Researcher: The target is glutathione peroxidase: MSSATSFYDLKPADKSGESFDFSTLKGKVVLIVNVASKCGFTPQYKGLEELNKKYGDKGLAILGFPCNQFGHQEPGTQEEISSFCQLNYGVTFPVLKKIDVNGDNADPVYKFLKDQKAGLLGFRGIKWNFEKFLIDSDGKVVGRWASTTSPASLSSEIEKYLSKAGNKL

The starting minibinder is: SERRVREAEEGLDEYEVNADPRTKYYINRLRRALRRGDKRAIRKYVRKLAELRPEWREFLAKIAKV

Predicted complex (target, then binder):
């Protein structure tokens, strides 16, 4: 057994340091993205918010995890990160506490995600900012995409899993 | 295989987004070597990129086996 046996056992911290209990996500389709404010892919926040507005009331939950491990492109405090996301991109989905996604101190969420789904060439590590994981309504990791995959291109896969969960689209 | 070459190139595209011109040069050389299947050139440019960006070593090692 790993440190977490189910996606719903995970409890990362929100931006205030309070526990965000993933059991509250049961029945939802979840998109998890490691994010940064100073990356060439940072404009993807706009596409993520567009997915949130289109599908958020239809059972999609989007979670952003700030991470400074790639080019030191998320150096700010939690307050600075939150202000940046809202002011520049109008982000309304949860942007949680800044974490490590690789290495011995990687957050348990990312240890779980990497264990469940390998990426390009079977590599399990996170290679860059804005990699995506999709979790279905039963807590199974069903997709993983590299940074180069735009949020908009995920719409059909998101709709597939929303429909399987019984949501009207 | 064509799938493994495509995945190697996608990983290189990820790395290129914020890369300096010197790193981009070796990424492009590695891309060409992958497309022609030149295993000696692939290992050469993987080694050079791993020197420039040690944090990429694990993924580059998988490219070297493509």
């Amino acid at each position: 057994m790993s440190s977490a046996t189910s996606f719903y056992d995970l409890k990362p911290a929100d931006k205030s340091g309070e526990s965000f209990d993933f059991s509250t996500l049961k029945g939802k389709v979840v998109l998890i993205v490691n994010v940064a404010s100073k990356c060439g892919f940072t404009p993807q926040y706009k596409g993520l918010e567009e997915l949130n507005k289109k599908y958020g009331d239809k059972g999609l939950a989007i979670l952003g995890f700030p991470c400074n491990q790639f080019g030191h492109q998320e150096p700010g405090t939690q307050e600075e990160i939150s202000s940046f996301c809202q002011l520049n991109y109008g982000v309304t989905f949860p942007v949680l506490k800044k974490i490590d996604v690789n290495g011995d101190n990687a957050d348990p969420v990312y240890k779980f995600l990497k264990d469940q789904k390998a990426g390009l060439l079977g590599f399990r590590g996170i290679k860059w900012n804005f990699e995506k994981f999709l979790i279905d309504s039963d807590g199974k990791v069903v997709g993983r995409w590299a940074s180069t995959t735009s949020p908009a291109s995920l719409s059909s896969e998101i709709e597939k899993y929303l429909s399987k969960a019984g949501n009207k689209l | 295989s064509e799938r493994r070459v495509r995945e190697a190139e996608e990983g290189l595209d990820e790395y290129e987004v914020n890369a300096d011109p010197r790193t981009k040069y070796y990424i492009n050389r590695l891309r060409r070597a992958l497309r022609r299947g030149d295993k000696r050139a692939i290992r050469k440019y993987v080694r050079k990129l791993a020197e420039l960006r040690p944090e990429w070593r694990e993924f580059l090692a998988k490219i070297a086996k493509v």

Where do they meet?

Modeller: Every structure and binding outcome here is computed, not measured. The site is mostly target loops. Binder helices 1 and 4 cover the target's hydrophobic L120, L121 and F123, while helix 1 also reaches G40, F41, K127, W128 and A146 to T148.

Researcher: Judge the binder's E7W variant: does predicted binding drop?

Modeller: Yes, sharply. Binder E7 lies against target L120 and L121 and hydrogen-bonds to the L121 backbone. With tryptophan, no reliable complex emerges, perhaps because the bulky ring cannot reproduce that bond.

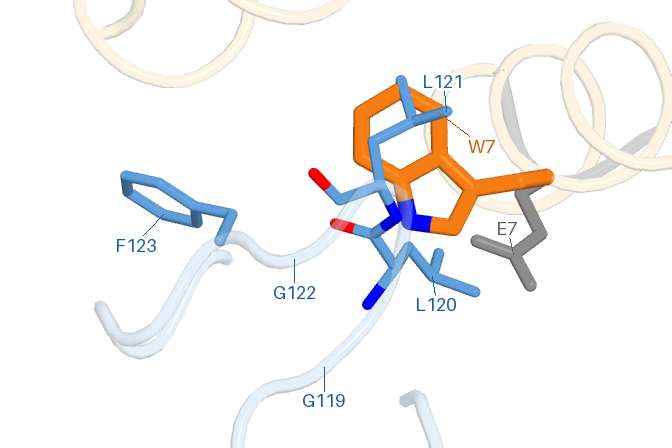
E7W overlaid on the earlier pose near target L120 and L121, with the old side chain gray, the new orange and target residues blue. Each close-up shows one of several predicted models, with close polar atoms joined by dashes; some don't hold up in repeat predictions, and the text doesn't count them.

Researcher: Does E2R+E10M+E55M impair binding?

Modeller: No, predicted binding stays about level, so the starting design is kept. Binder M10 still touches target L120 but loses glutamate's hydrogen bond to T148, which seems dispensable here. Binder position 2 makes no lasting contact, and M55 only grazes target Q69 and F70.

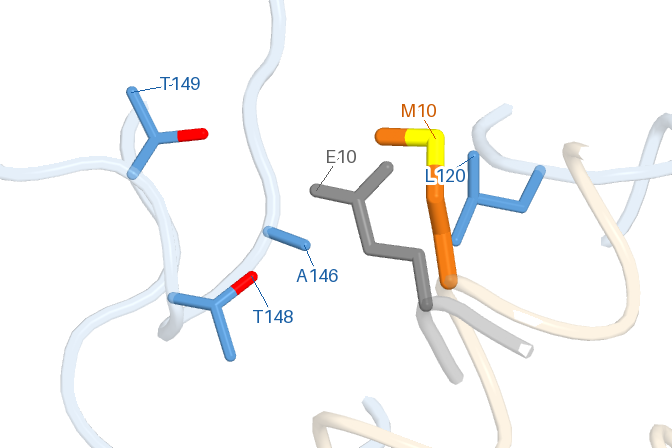
E10M beside target L120 and T148.

Researcher: Would D13L+Y15W+F59I be expected to raise or lower binding?

Modeller: Lower it greatly, with no dependable placement. Binder F59 ordinarily contacts target L120, L121, F123 and K127; Y15 meets target K127, and D13 skims target T148. Isoleucine may fill the ring's space poorly, though the other changes could contribute.

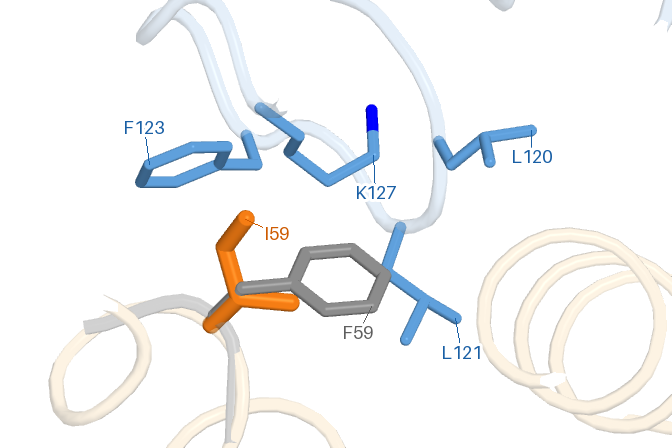
F59I overlaid on the earlier pose among target L120, L121 and F123.

Researcher: Classify binding with E7L+A8L+K62V: increased, decreased or unchanged?

Modeller: Greatly decreased in the prediction, and the pose is uncertain. All three original residues touch target L121, binder A8 only faintly. Leucine cannot make E7's hydrogen bond, and might crowd position 8.

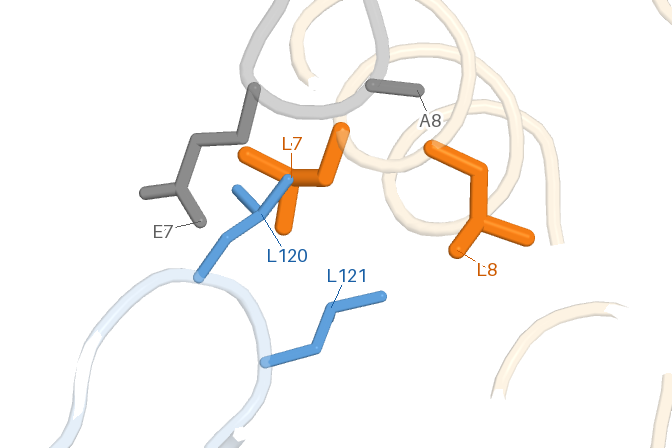
E7L+A8L beside target L120 and L121.

Researcher: Judge N18D+I27L+E58D: does binding drop?

Modeller: No, predicted binding climbs substantially, making this the best design so far. Binder loop residue 18 trades contact with target W128 for hydrogen bonds to Q73 and the G40 backbone. Binder D58 keeps the contact with target F123, and position 27 still has no steady partner. Aspartate is a good hydrogen-bond acceptor, so the new bonds plausibly help, but no change is isolated.

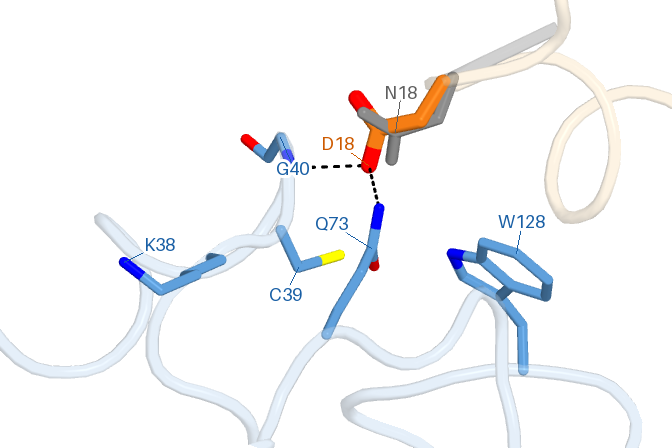
N18D near target G40, Q73 and W128.

Researcher: On that new background, does E7K+D13N+D18K impair binding?

Modeller: Yes, modelled binding suffers badly, with no trustworthy pose. Binder D13 is peripheral, but E7 hydrogen-bonds to target L121, and D18 to target G40 and Q73. Lysine side chains cannot accept such bonds, which may explain the loss.

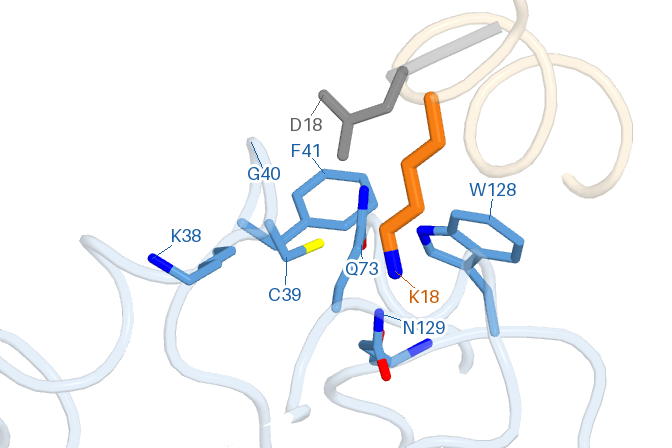
D18K overlaid on the earlier pose near target G40 and Q73.

Researcher: Relative to the best design so far, should R4I+E14Y+V17S raise or lower predicted binding?

Modeller: Lower it steeply, leaving the pose unresolved. Binder E14 normally forms a salt bridge with target K127 and hydrogen-bonds to S147. Binder V17 covers target G40, F41 and W128, and R4 meets target L121. Tyrosine may be too large, or serine too polar beside aromatic rings.

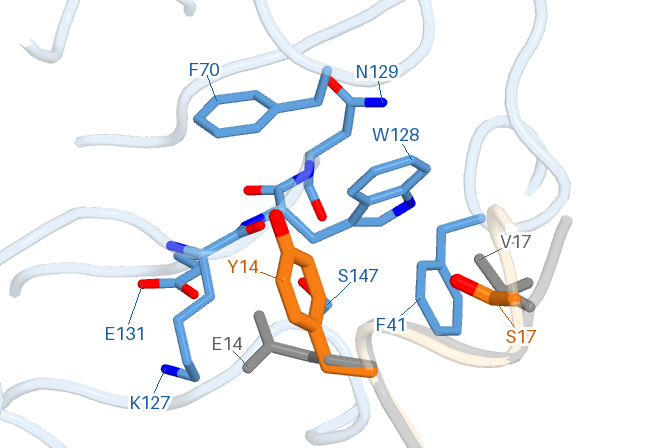
E14Y+V17S overlaid on the earlier pose near target F41, K127 and W128.

Researcher: How would you classify the effect of R4E+A8S+E14N?

Modeller: A large predicted decrease, without a credible complex. Asparagine cannot keep binder E14's salt bridge, while the other changes put an acid and a hydroxyl near hydrophobic target L121. Any could be responsible.

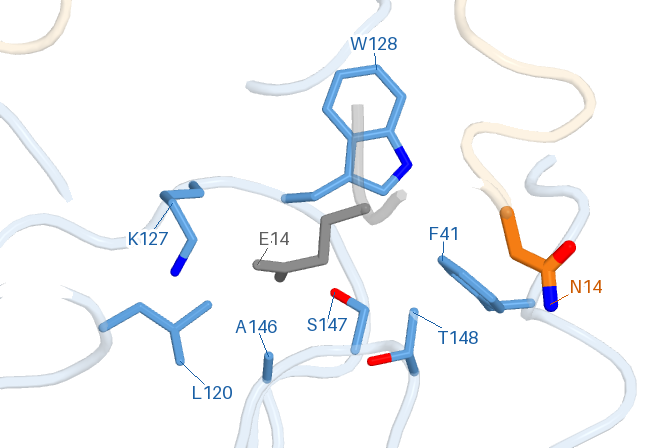
E14N overlaid on the earlier pose near target K127 and S147.

Researcher: Judge K62V: does binding drop?

Modeller: No, it holds roughly steady in the prediction, and the change is not carried forward. Binder K62 touches target L121 and F123; valine reaches only L121. This suggests the E7L+A8L+K62V loss owed more to its leucines.

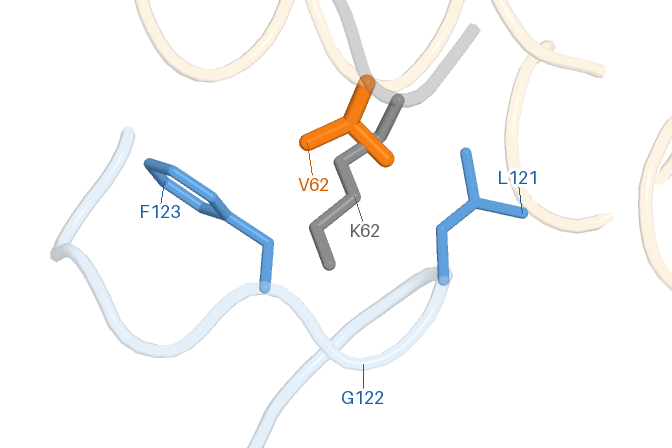
K62V beside target L121 and F123.

Researcher: Does E10D+G11L+Y15I impair binding?

Modeller: Yes, computed binding falls heavily. The shorter binder D10 loses its hydrogen bond to target T148 and scarcely reaches L120. Binder L11 now presses on target K127, which the binder's I15 only brushes. Binder D18 gains target C39, but F59 loses target L120 and L121. Replacing tiny glycine may wedge the surfaces apart.

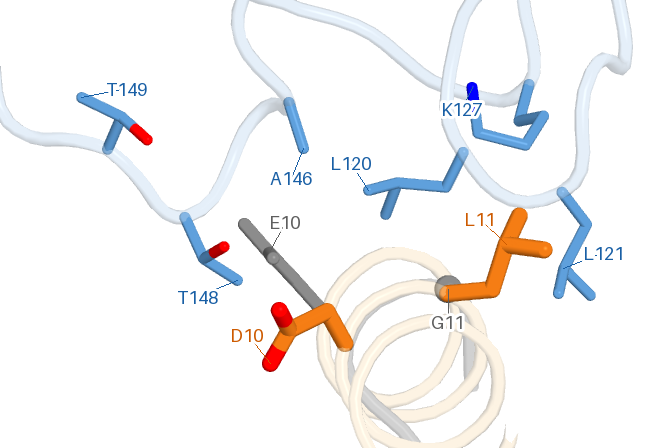
E10D+G11L near target L120, K127 and T148.

Researcher: Would you expect E10H+E14I+I63K to raise or lower binding?

Modeller: Lower it markedly, with no convincing predicted arrangement. It removes the binder glutamates that bond to target T148, S147 and K127, and puts a charge where I63 skims target L121. Their effects cannot be separated.

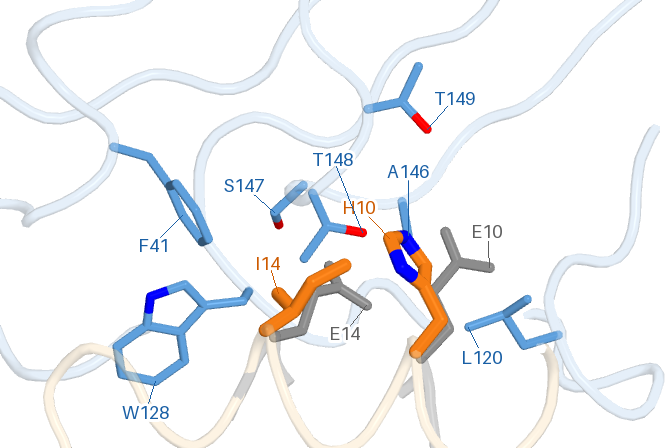
E10H+E14I overlaid on the earlier pose near target S147 and T148.

Researcher: Is binding increased, decreased or unchanged with A8Y+E10P+I63F?

Modeller: Much decreased, as modelled, and placement is unreliable. Proline may distort helix 1 where binder E10 meets target L120, A146 and T148. The new aromatic rings could also crowd target L121, which their predecessors hardly reach.

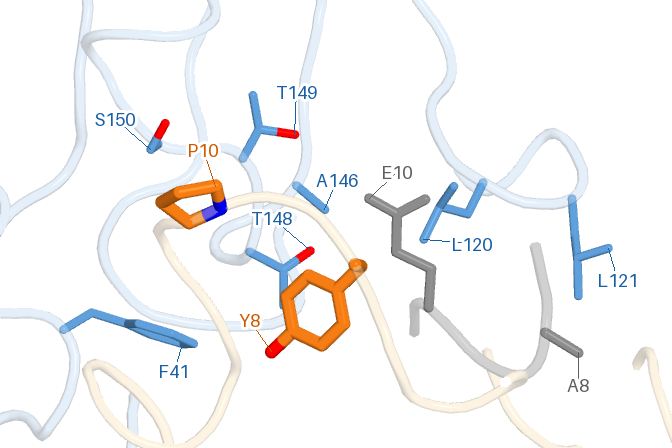
A8Y+E10P overlaid on the earlier pose near target L120, L121 and T148.

Researcher: Judge A8V alone: does binding drop?

Modeller: Yes, predicted binding drops sharply. Valine rests against target L121, which alanine merely grazes, so the contacts do not explain the loss. Its branched side chain may fit awkwardly or suit the helix less well.

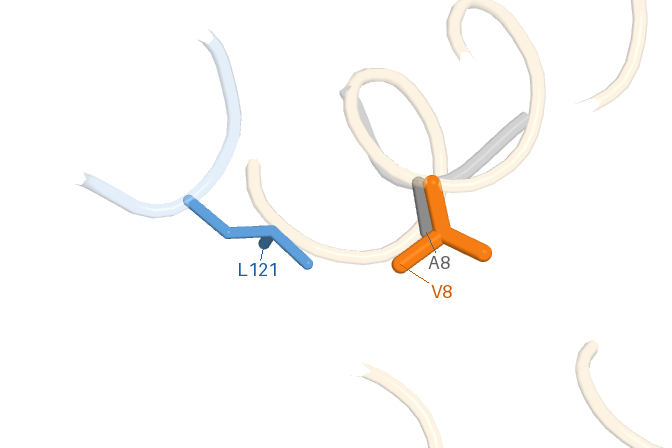
A8V beside target L121.

Researcher: Does D13Y+E14Q+Y15R impair predicted binding?

Modeller: Yes, severely, and the binder sits differently. Its Y13 engages target F123 and K127, while residue 14 leaves target K127 and S147 to hydrogen-bond with Q69 and N102. Binder R15 loses tyrosine's contact with target K127. The new contacts apparently do not compensate.

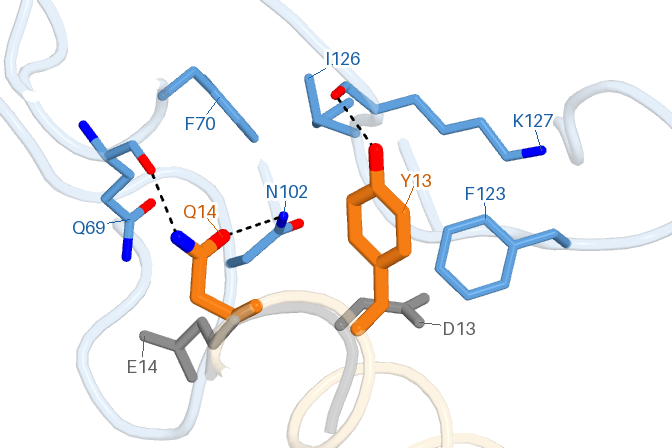
D13Y+E14Q near target Q69, N102 and K127, with the old binder overlaid on the new pose.

Researcher: Should E10R+F59R+I63K raise or lower binding?

Modeller: Lower it considerably, by prediction, with no settled pose. Binder F59's ring and E10's bond to target T148 are removed. Three positive side chains probably suit neither the target's leucines nor its positive K127.

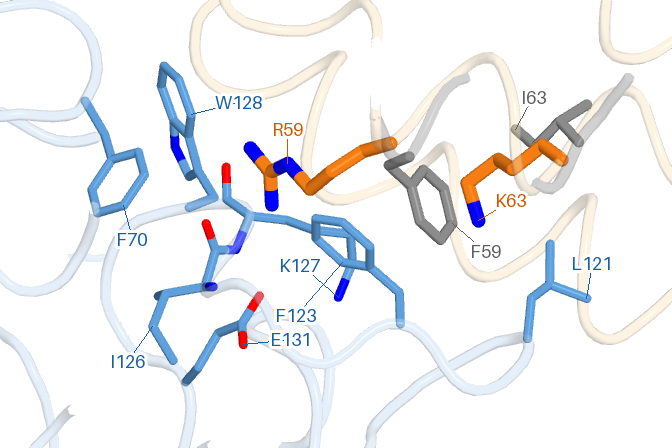
F59R+I63K overlaid on the earlier pose near target L121, F123 and K127.

Researcher: Classify the effect of R4Y+V17L+D58N.

Modeller: A large decrease in computed binding. Binder Y4 and N58 retain target L121 and F123 respectively, but L17 loses target W128, which binder Y15 and W56 now touch. Binder E14 slips off target K127 and W128, and E10 loses its bond to target T148. The longer leucine may displace helix 1, though it is not tested alone.

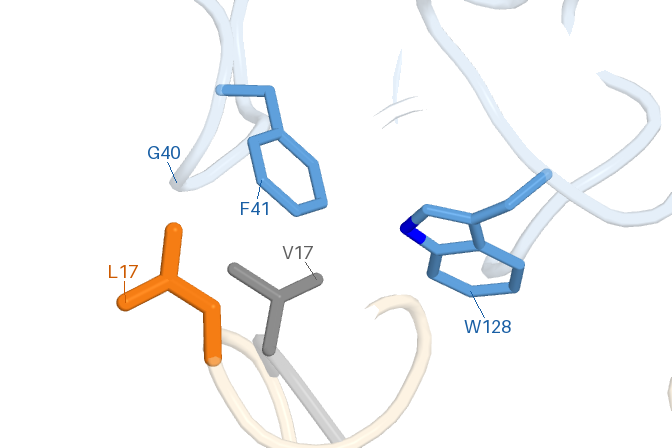
V17L beside target G40, F41 and W128.

Researcher: Judge E14V: does binding drop?

Modeller: No, predicted binding improves, and the change is kept. Binder V14 gives up the salt bridge to target K127 and hydrogen bonds to S147, nestling against W128, S147 and T148. Binder Y15 also gains target W128. Glutamate sat near the target's like-charged E131, so compact packing plus less repulsion may outweigh the lost bonds. Removing the charge is no guarantee: tyrosine, asparagine, isoleucine and glutamine all fare poorly here, though always alongside other changes.

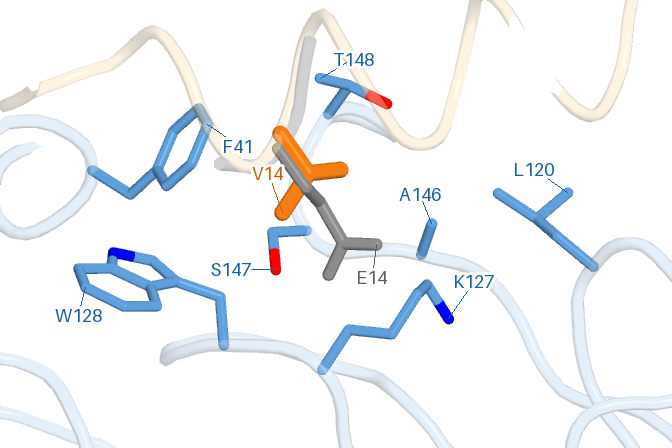
E14V near target W128, S147 and T148.

Researcher: Which design is best overall?

Modeller: E14V+N18D+I27L+E58D, predicted to bind far better than the start: SERRVREAEEGLDVYEVDADPRTKYYLNRLRRALRRGDKRAIRKYVRKLAELRPEWRDFLAKIAKV

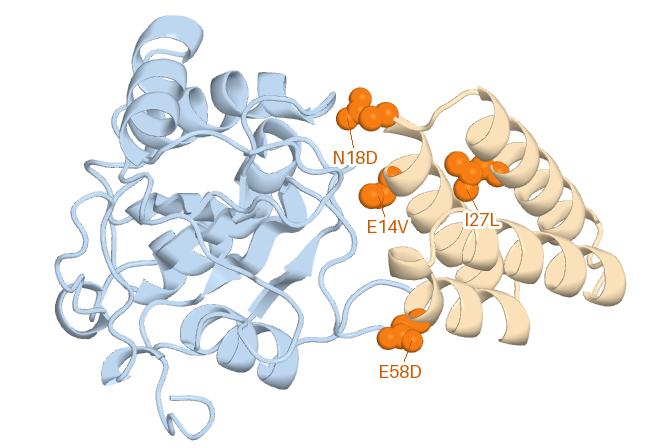
The final complex, target pale blue and binder pale orange, with side chains changed from the start as orange spheres.

Researcher: What does this target want from a binder?

Modeller: The predictions favor covering target L120, L121 and F123 with an aromatic binder F59, supported by R4, D58 and V66, while binder E7 hydrogen-bonds to that loop's backbone. Around target W128 and F41, they favor compact hydrophobic valines at binder positions 14 and 17, alongside Y15. They also favor designs with aspartate at 18, bonding to target G40 and Q73.

Binder position 62 tolerates valine and position 10 appears to accept methionine, but position 8 is best left as alanine. The predictions discourage tryptophan at 7 and, less certainly because the changes come in groups, bulk at 11, proline within helix 1, and positive charges at 7, 18, 59 or 63.